# Substitutions in a minibinder against nucleoid-associated protein DOE51_18210

Target, nucleoid-associated protein DOE51_18210: MKGMPGGMAQLMKQANQMQMRMKKAQEELAAKEYEASTGGGAVKVKVNGDHMMLSLTIDPEVLKAGDVEMLQDMILSATNEAVKTARDTSAKEMEKITGGMNIPGLF

Starting binder: SKFNFNFTPADRVMARDYLTKRAKLFKALIKFVEGQGGDTPVEKRALRFLRKRRRLALAAIAVLDAGGSDEEVNDALDELWAPLSDDDD

Here is the predicted structure of the unmutated complex.
Amino acid sequence: MKGMPGGMAQLMKQANQMQMRMKKAQEELAAKEYEASTGGGAVKVKVNGDHMMLSLTIDPEVLKAGDVEMLQDMILSATNEAVKTARDTSAKEMEKITGGMNIPGLF
Amino acid sequence: SKFNFNFTPADRVMARDYLTKRAKLFKALIKFVEGQGGDTPVEKRALRFLRKRRRLALAAIAVLDAGGSDEEVNDALDELWAPLSDDDD
Repeated sequence: MKGMPGGMAQLMKQANQMQMRMKKAQEELAAKEYEASTGGGAVKVKVNGDHMMLSLTIDPEVLKAGDVEMLQDMILSATNEAVKTARDTSAKEMEKITGGMNIPGLF
Repeated sequence: SKFNFNFTPADRVMARDYLTKRAKLFKALIKFVEGQGGDTPVEKRALRFLRKRRRLALAAIAVLDAGGSDEEVNDALDELWAPLSDDDD
């Protein structure tokens, strides 16, 4: 009958490593920036991982067109796309933390 | 790839602590994704995986608390770390 000394300690070490990766990932994700555009670049929106808008750029040619509703739709679309990308990136990273655990040699 | 530990009483304490930390981690990740909105298809997939991991960690704790055999505890650990796929509910 052979024991497997250190097996539980190895699992505890991996648990602590995952906690540290989560904390680091949350900090890095909050700082990441996401950009989206509409109208071939006529409206550009940048947000960060906390979903704060960082910039809004409007091509003056779109403003000259005088179509307020079209401009509003372009801003909404670019903003929603940038936020969706930020949310999806965060979710993929959180899933990867749990799915990226590898315990070779323990099994 | 099956766990095959022979658990001393000290090993069982360590295993329970490990699983408790896992369940807390999964809960924190779930709350993070939910706090972002949790309603995109990518977020829903991530939540499904995270919730399953948490459920399995809690089930393994329950096996330990019920005085489960070494085999029962090892089976619970195997299930916890089995690969997850889009087919898992």

All structures and all effects on binding were computed rather than measured.

## Step 1: Asp78Gln

Asp78, in binder helix 3, had no stable contact with the target. With Asp78Gln, predicted affinity was compromised, and the starting design was retained. The variant could not be placed reliably on the target, and the contacts did not explain why.

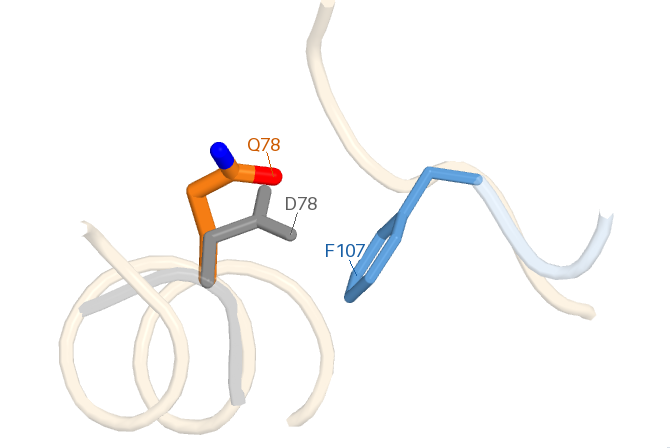
Asp78Gln overlaid on the earlier design's pose, with the old side chain gray, the new one orange and target Phe107 blue. These views use one predicted model apiece and draw its polar contacts as dashes; the text counts only contacts that most of the models share.

## Step 2: Leu29Lys

Leu29, in binder helix 1, rested against target Met22 and Met94. In the predictions, the Leu29Lys variant looked like a worse binder than the best design so far and was set aside. No reliable binding arrangement emerged, probably because a charged amine is costly to bury between methionines.

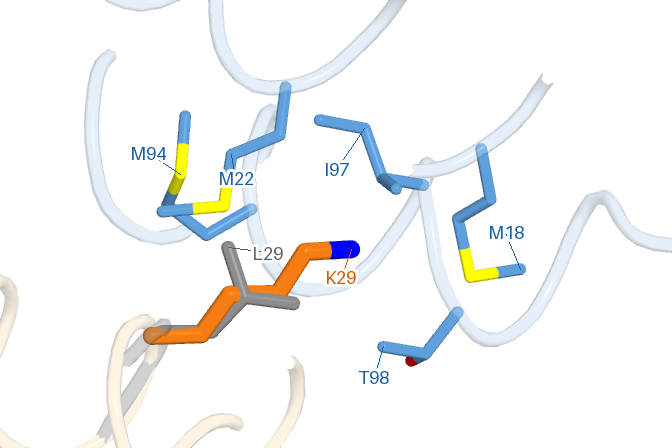
Leu29Lys overlaid on the earlier pose, with target Met18, Met22 and Met94.

## Step 3: Leu25Tyr

Leu25, one turn earlier in the same helix, contacted target Met18 and Met22. Leu25Tyr was a predicted loss for binding and was dropped. The variant's placement was uncertain, but the rigid phenol ring may have been too large for this site.

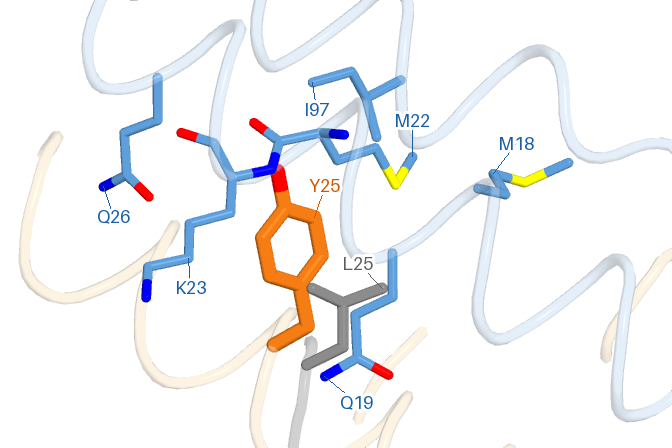
Leu25Tyr with target Met18, Gln19 and Met22.

## Step 4: Leu50Phe

Leu50, in binder helix 2, lay against target Thr98. Predicted affinity improved with Leu50Phe, which was carried forward.

The ring lay against target Met94 and Glu95 instead, and binder Phe49 picked up Thr98. Binder Gln36 and Thr40 gained packing with target Arg87 and Lys84, respectively, while binder Arg22 and Phe32 lost some contacts. The broader aromatic surface probably covered this stretch of target helix better.

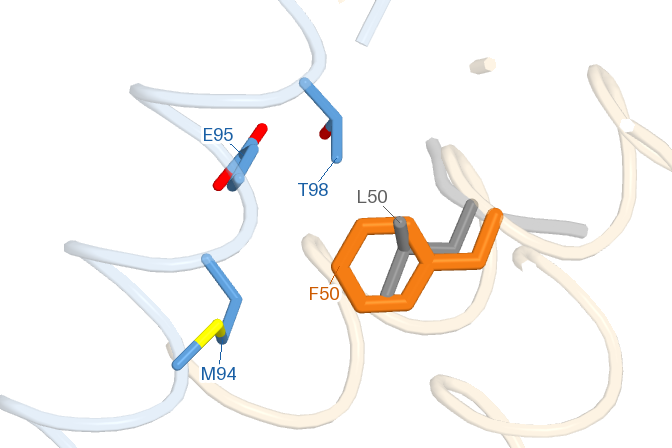
Leu50Phe with target Met94, Glu95 and Thr98.

## Step 5: Asp17Ala

Asp17, in binder helix 1, only grazed target Met12. Asp17Ala was a computed gain for binding and was kept.

Alanine's contact was equally faint, but binder Lys21 now met target Asn16 and hydrogen-bonded to target Gln19, which binder Leu25 also reached. Removing a charge beside a methionine may have helped, as may alanine's strong preference for helices.

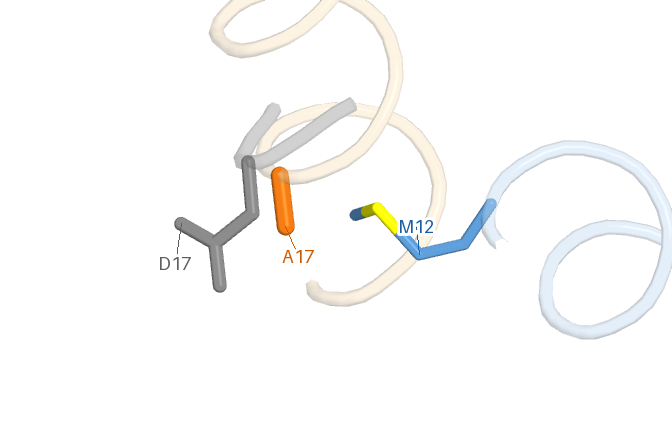
Asp17Ala with target Met12.

## Step 6: Phe49Arg

Phe49, in binder helix 2, leaned on target Glu95. As modelled, the Phe49Arg variant looked like a better binder than the best design so far and replaced it.

Arginine formed a salt bridge with Glu95, and binder Ala46 gained contact with the same glutamate. A positive side chain presumably suited this acidic partner better than a nonpolar ring did.

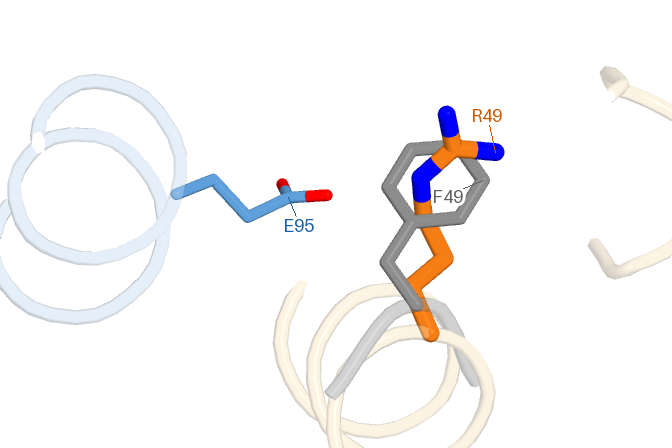
Phe49Arg with target Glu95.

## Step 7: Phe32Tyr

Phe32, in binder helix 1, touched target Gln26, Ser90 and Met94. Phe32Tyr was predicted to be binding-neutral and was not kept. Tyrosine preserved these contacts and added a hydrogen bond to Ser90, which perhaps only repaid the cost of removing water from the hydroxyl groups.

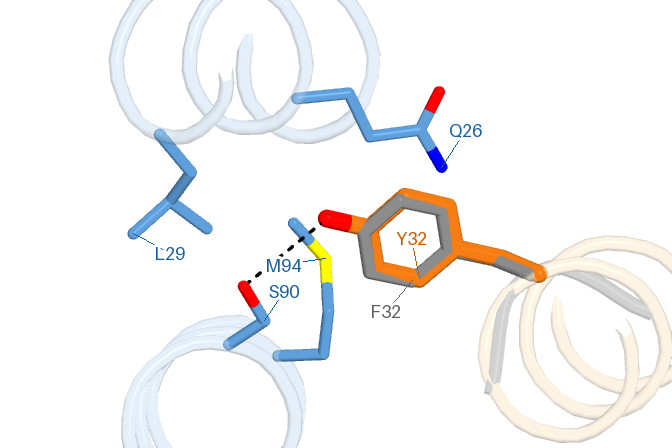
Phe32Tyr with target Gln26, Ser90 and Met94.

## Step 8: Arg22Ile

Arg22, in binder helix 1, lay against target Met101. Computed affinity improved with Arg22Ile, which joined the retained substitutions.

Isoleucine itself only brushed target Ala15. Elsewhere, binder Phe3 and Phe5 gained contact with target Leu11 as binder Trp81 lost it, and Phe5 also reached target Gly7. Removing a long, charged side chain from nonpolar surroundings may have let the binder's N-terminal loop settle closer.

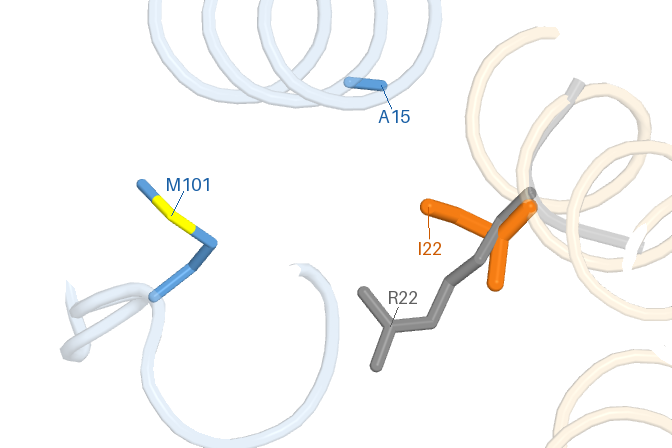
Arg22Ile with target Ala15 and Met101.

## Step 9: Leu29Ala

Binder Leu29 still spanned target Met22 and Met94. The Leu29Ala variant was predicted to bind neither better nor worse than the best design so far, so leucine stayed. Alanine held only Met94, while binder Val33 gained contact with target Ala91. This tolerance suggested that lysine had suffered from its charge more than from the loss of leucine.

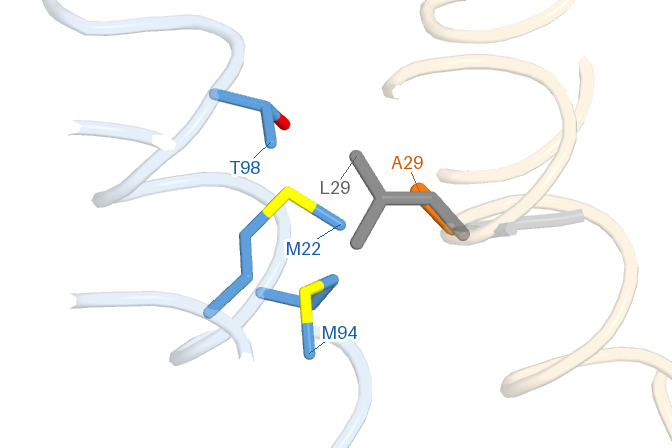
Leu29Ala with target Met22, Met94 and Thr98.

## Step 10: Gly37Tyr

Gly37, in the loop after binder helix 1, had marginal contact with target Arg87. Gly37Tyr was binding-neutral in the predictions and was not adopted. The ring remained peripheral. Binder Gln36 gained contacts with Arg87 but lost its hydrogen bond to target His51, possibly an even exchange.

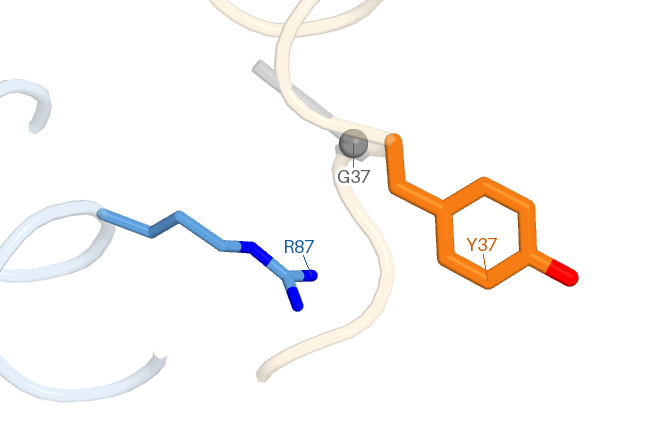
Gly37Tyr with target Arg87.

## Step 11: Glu43Tyr

Glu43, in binder helix 2, lay along target Arg87 and formed a salt bridge with it, close to the like-charged target Asp88. Predicted affinity was compromised by Glu43Tyr, and glutamate was retained.

Tyrosine merely skimmed Asp88, and binder Asp39 also lost its salt bridge to Arg87. Losing this charge pairing probably outweighed both the new packing by binder Thr40 and any relief of repulsion.

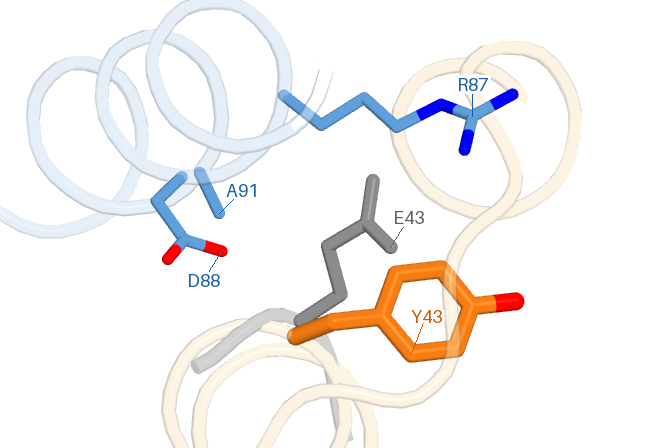
Glu43Tyr with target Arg87, Asp88 and Ala91.

## Step 12: Lys21Arg

Lys21, in binder helix 1, contacted target Ala15 and hydrogen-bonded to target Asn16 and Gln19. The modelled Lys21Arg variant looked about as good a binder as the best design so far and was not kept. Arginine bonded to the same amides, suggesting that either long, basic donor could serve.

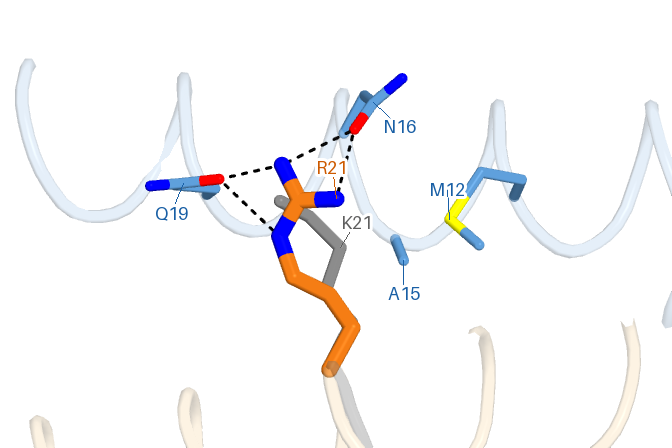
Lys21Arg with target Ala15, Asn16 and Gln19.

## Step 13: Gln36Ser

Gln36, at the end of binder helix 1, touched and hydrogen-bonded to target His51 and had a backbone hydrogen bond with target Arg87. Gln36Ser was computed to be binding-neutral, and glutamine stayed. Only the backbone bond survived, so the His51 interaction appeared dispensable.

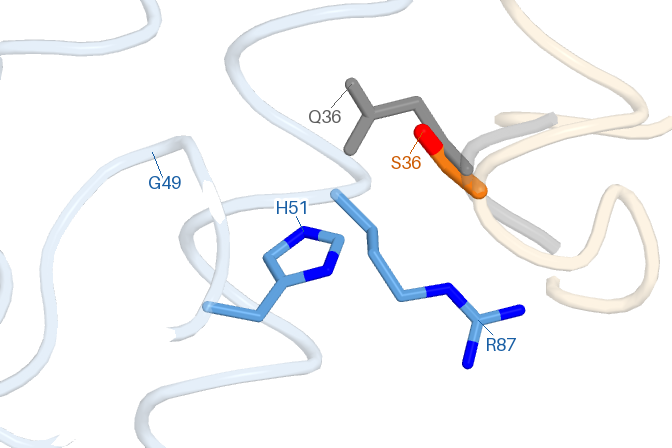
Gln36Ser with target Gly49, His51 and Arg87.

## Step 14: Asp11Tyr

Asp11, early in binder helix 1, scarcely reached target Met8. Predicted affinity was essentially unaltered by Asp11Tyr, which was not adopted. The new tyrosine and binder Phe7 both settled against Met8, but binder Tyr18 lost it, so the changes may have cancelled.

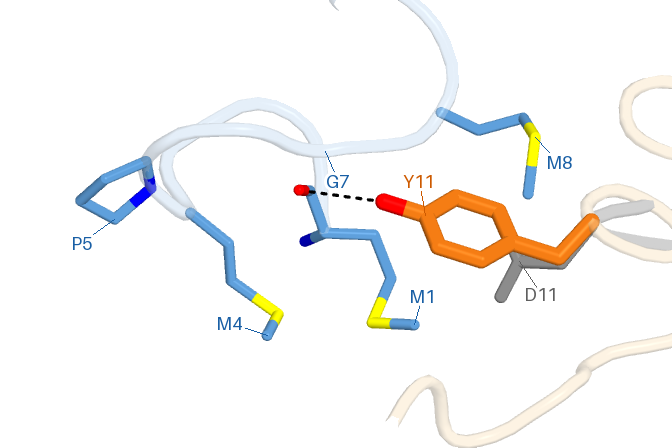
Asp11Tyr with target Met4, Gly7 and Met8.

## Step 15: Asp39Leu

Asp39, in the loop before binder helix 2, formed a salt bridge with target Arg87. In the predictions, the Asp39Leu variant looked like a worse binder than the best design so far and was discarded.

Leucine made only glancing contact with Arg87, and binder Met14, Tyr18 and Phe32 lost contacts. A new hydrogen bond from binder Gln36 to Arg87 apparently could not replace the charge pair.

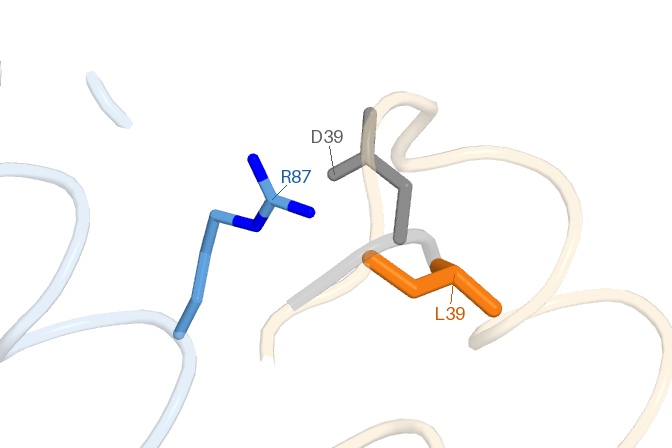
Asp39Leu with target Arg87.

## Step 16: Phe7Leu

Phe7, in the binder's N-terminal loop, lightly touched target Met8. Phe7Leu was predicted to be binding-neutral and was not kept. Leucine touched Met8 just as lightly, and although binder Tyr18 lost that methionine, the ring at position 7 seemed to matter little.

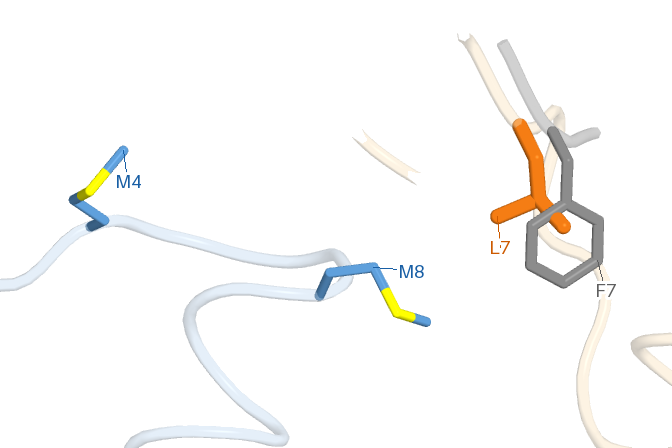
Phe7Leu with target Met4 and Met8.

## Step 17: Phe5Gln

Phe5, in the same binder loop, nestled among target Met1, Met4, Gly7, Met8 and Leu11. Computed affinity was about unaltered by Phe5Gln, and phenylalanine stayed. Glutamine made only faint contacts, while binder Phe7 engaged Met8. That neighbour may have compensated, or packing between chain ends may have contributed little.

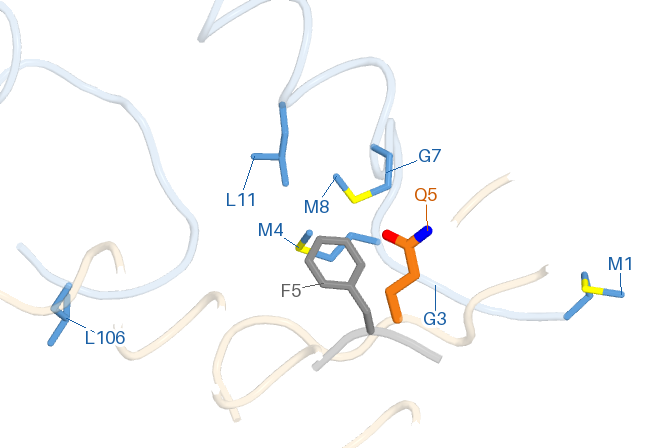
Phe5Gln with target Met1, Met4, Gly7, Met8 and Leu11.

## Step 18: Trp81Phe

Trp81, in binder helix 3, just reached target Thr98 and Ile103. The modelled Trp81Phe variant looked like neither a better nor a worse binder than the best design so far and was not adopted. The smaller ring met target Leu11 and Met101, and binder Phe26 and Leu80 also gained Met101. Contacts lost by binder Phe5, Met14 and Tyr18 may have offset this.

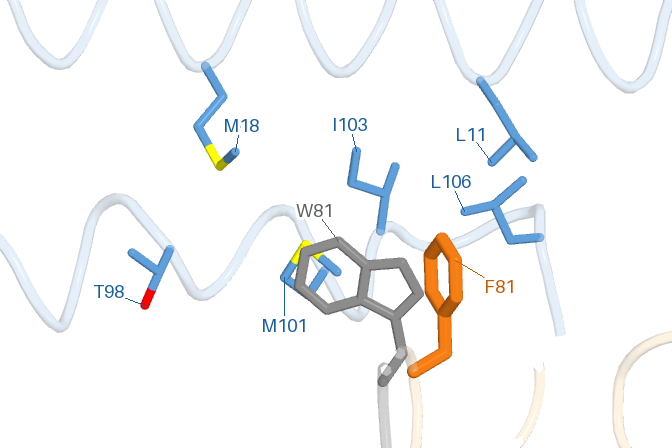
Trp81Phe with target Leu11, Thr98, Met101 and Ile103.

## Asp17Ala/Arg22Ile/Phe49Arg/Leu50Phe

The best design overall carried these four substitutions and was predicted to bind far better than the starting design.

Final binder: SKFNFNFTPADRVMARAYLTKIAKLFKALIKFVEGQGGDTPVEKRALRRFRKRRRLALAAIAVLDAGGSDEEVNDALDELWAPLSDDDD

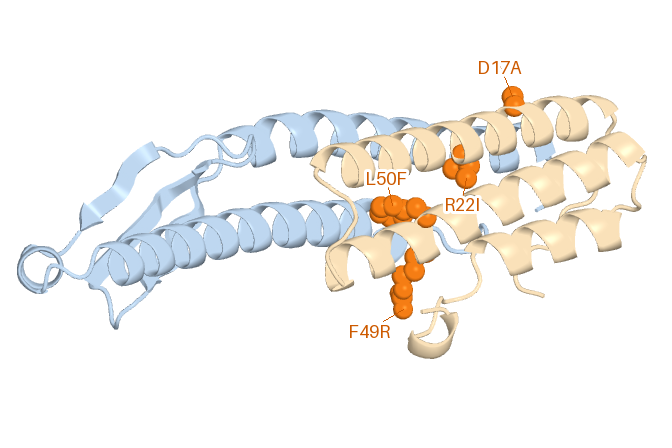
The final complex, with the target pale blue, the binder pale orange and the side chains that differ from the start as orange spheres.

## What the predictions favor

The predictions favored a nonpolar binder face against the target's methionine-rich helices, formed chiefly by Tyr18, Leu25, Leu29, Phe32 and Phe50. Preferred size depended on position: phenylalanine outranked leucine at 50, leucine outranked tyrosine at 25, and either leucine or alanine served at 29. At binder positions 17 and 22, nonpolar residues outranked the charged originals despite little direct contact.

Around this face, they favored complementary polar groups: acidic residues at binder positions 39 and 43 for target Arg87, arginine at 49 for target Glu95, and lysine or arginine at 21 for target Asn16 and Gln19. Extra contacts from tyrosine at 11 or 32 brought no predicted benefit.

By these predictions, the changes to avoid in the binder were a positive charge at 29, a bulky ring at 25, the loss of either acidic partner of target Arg87 and, for reasons the contacts left open, glutamine at 78.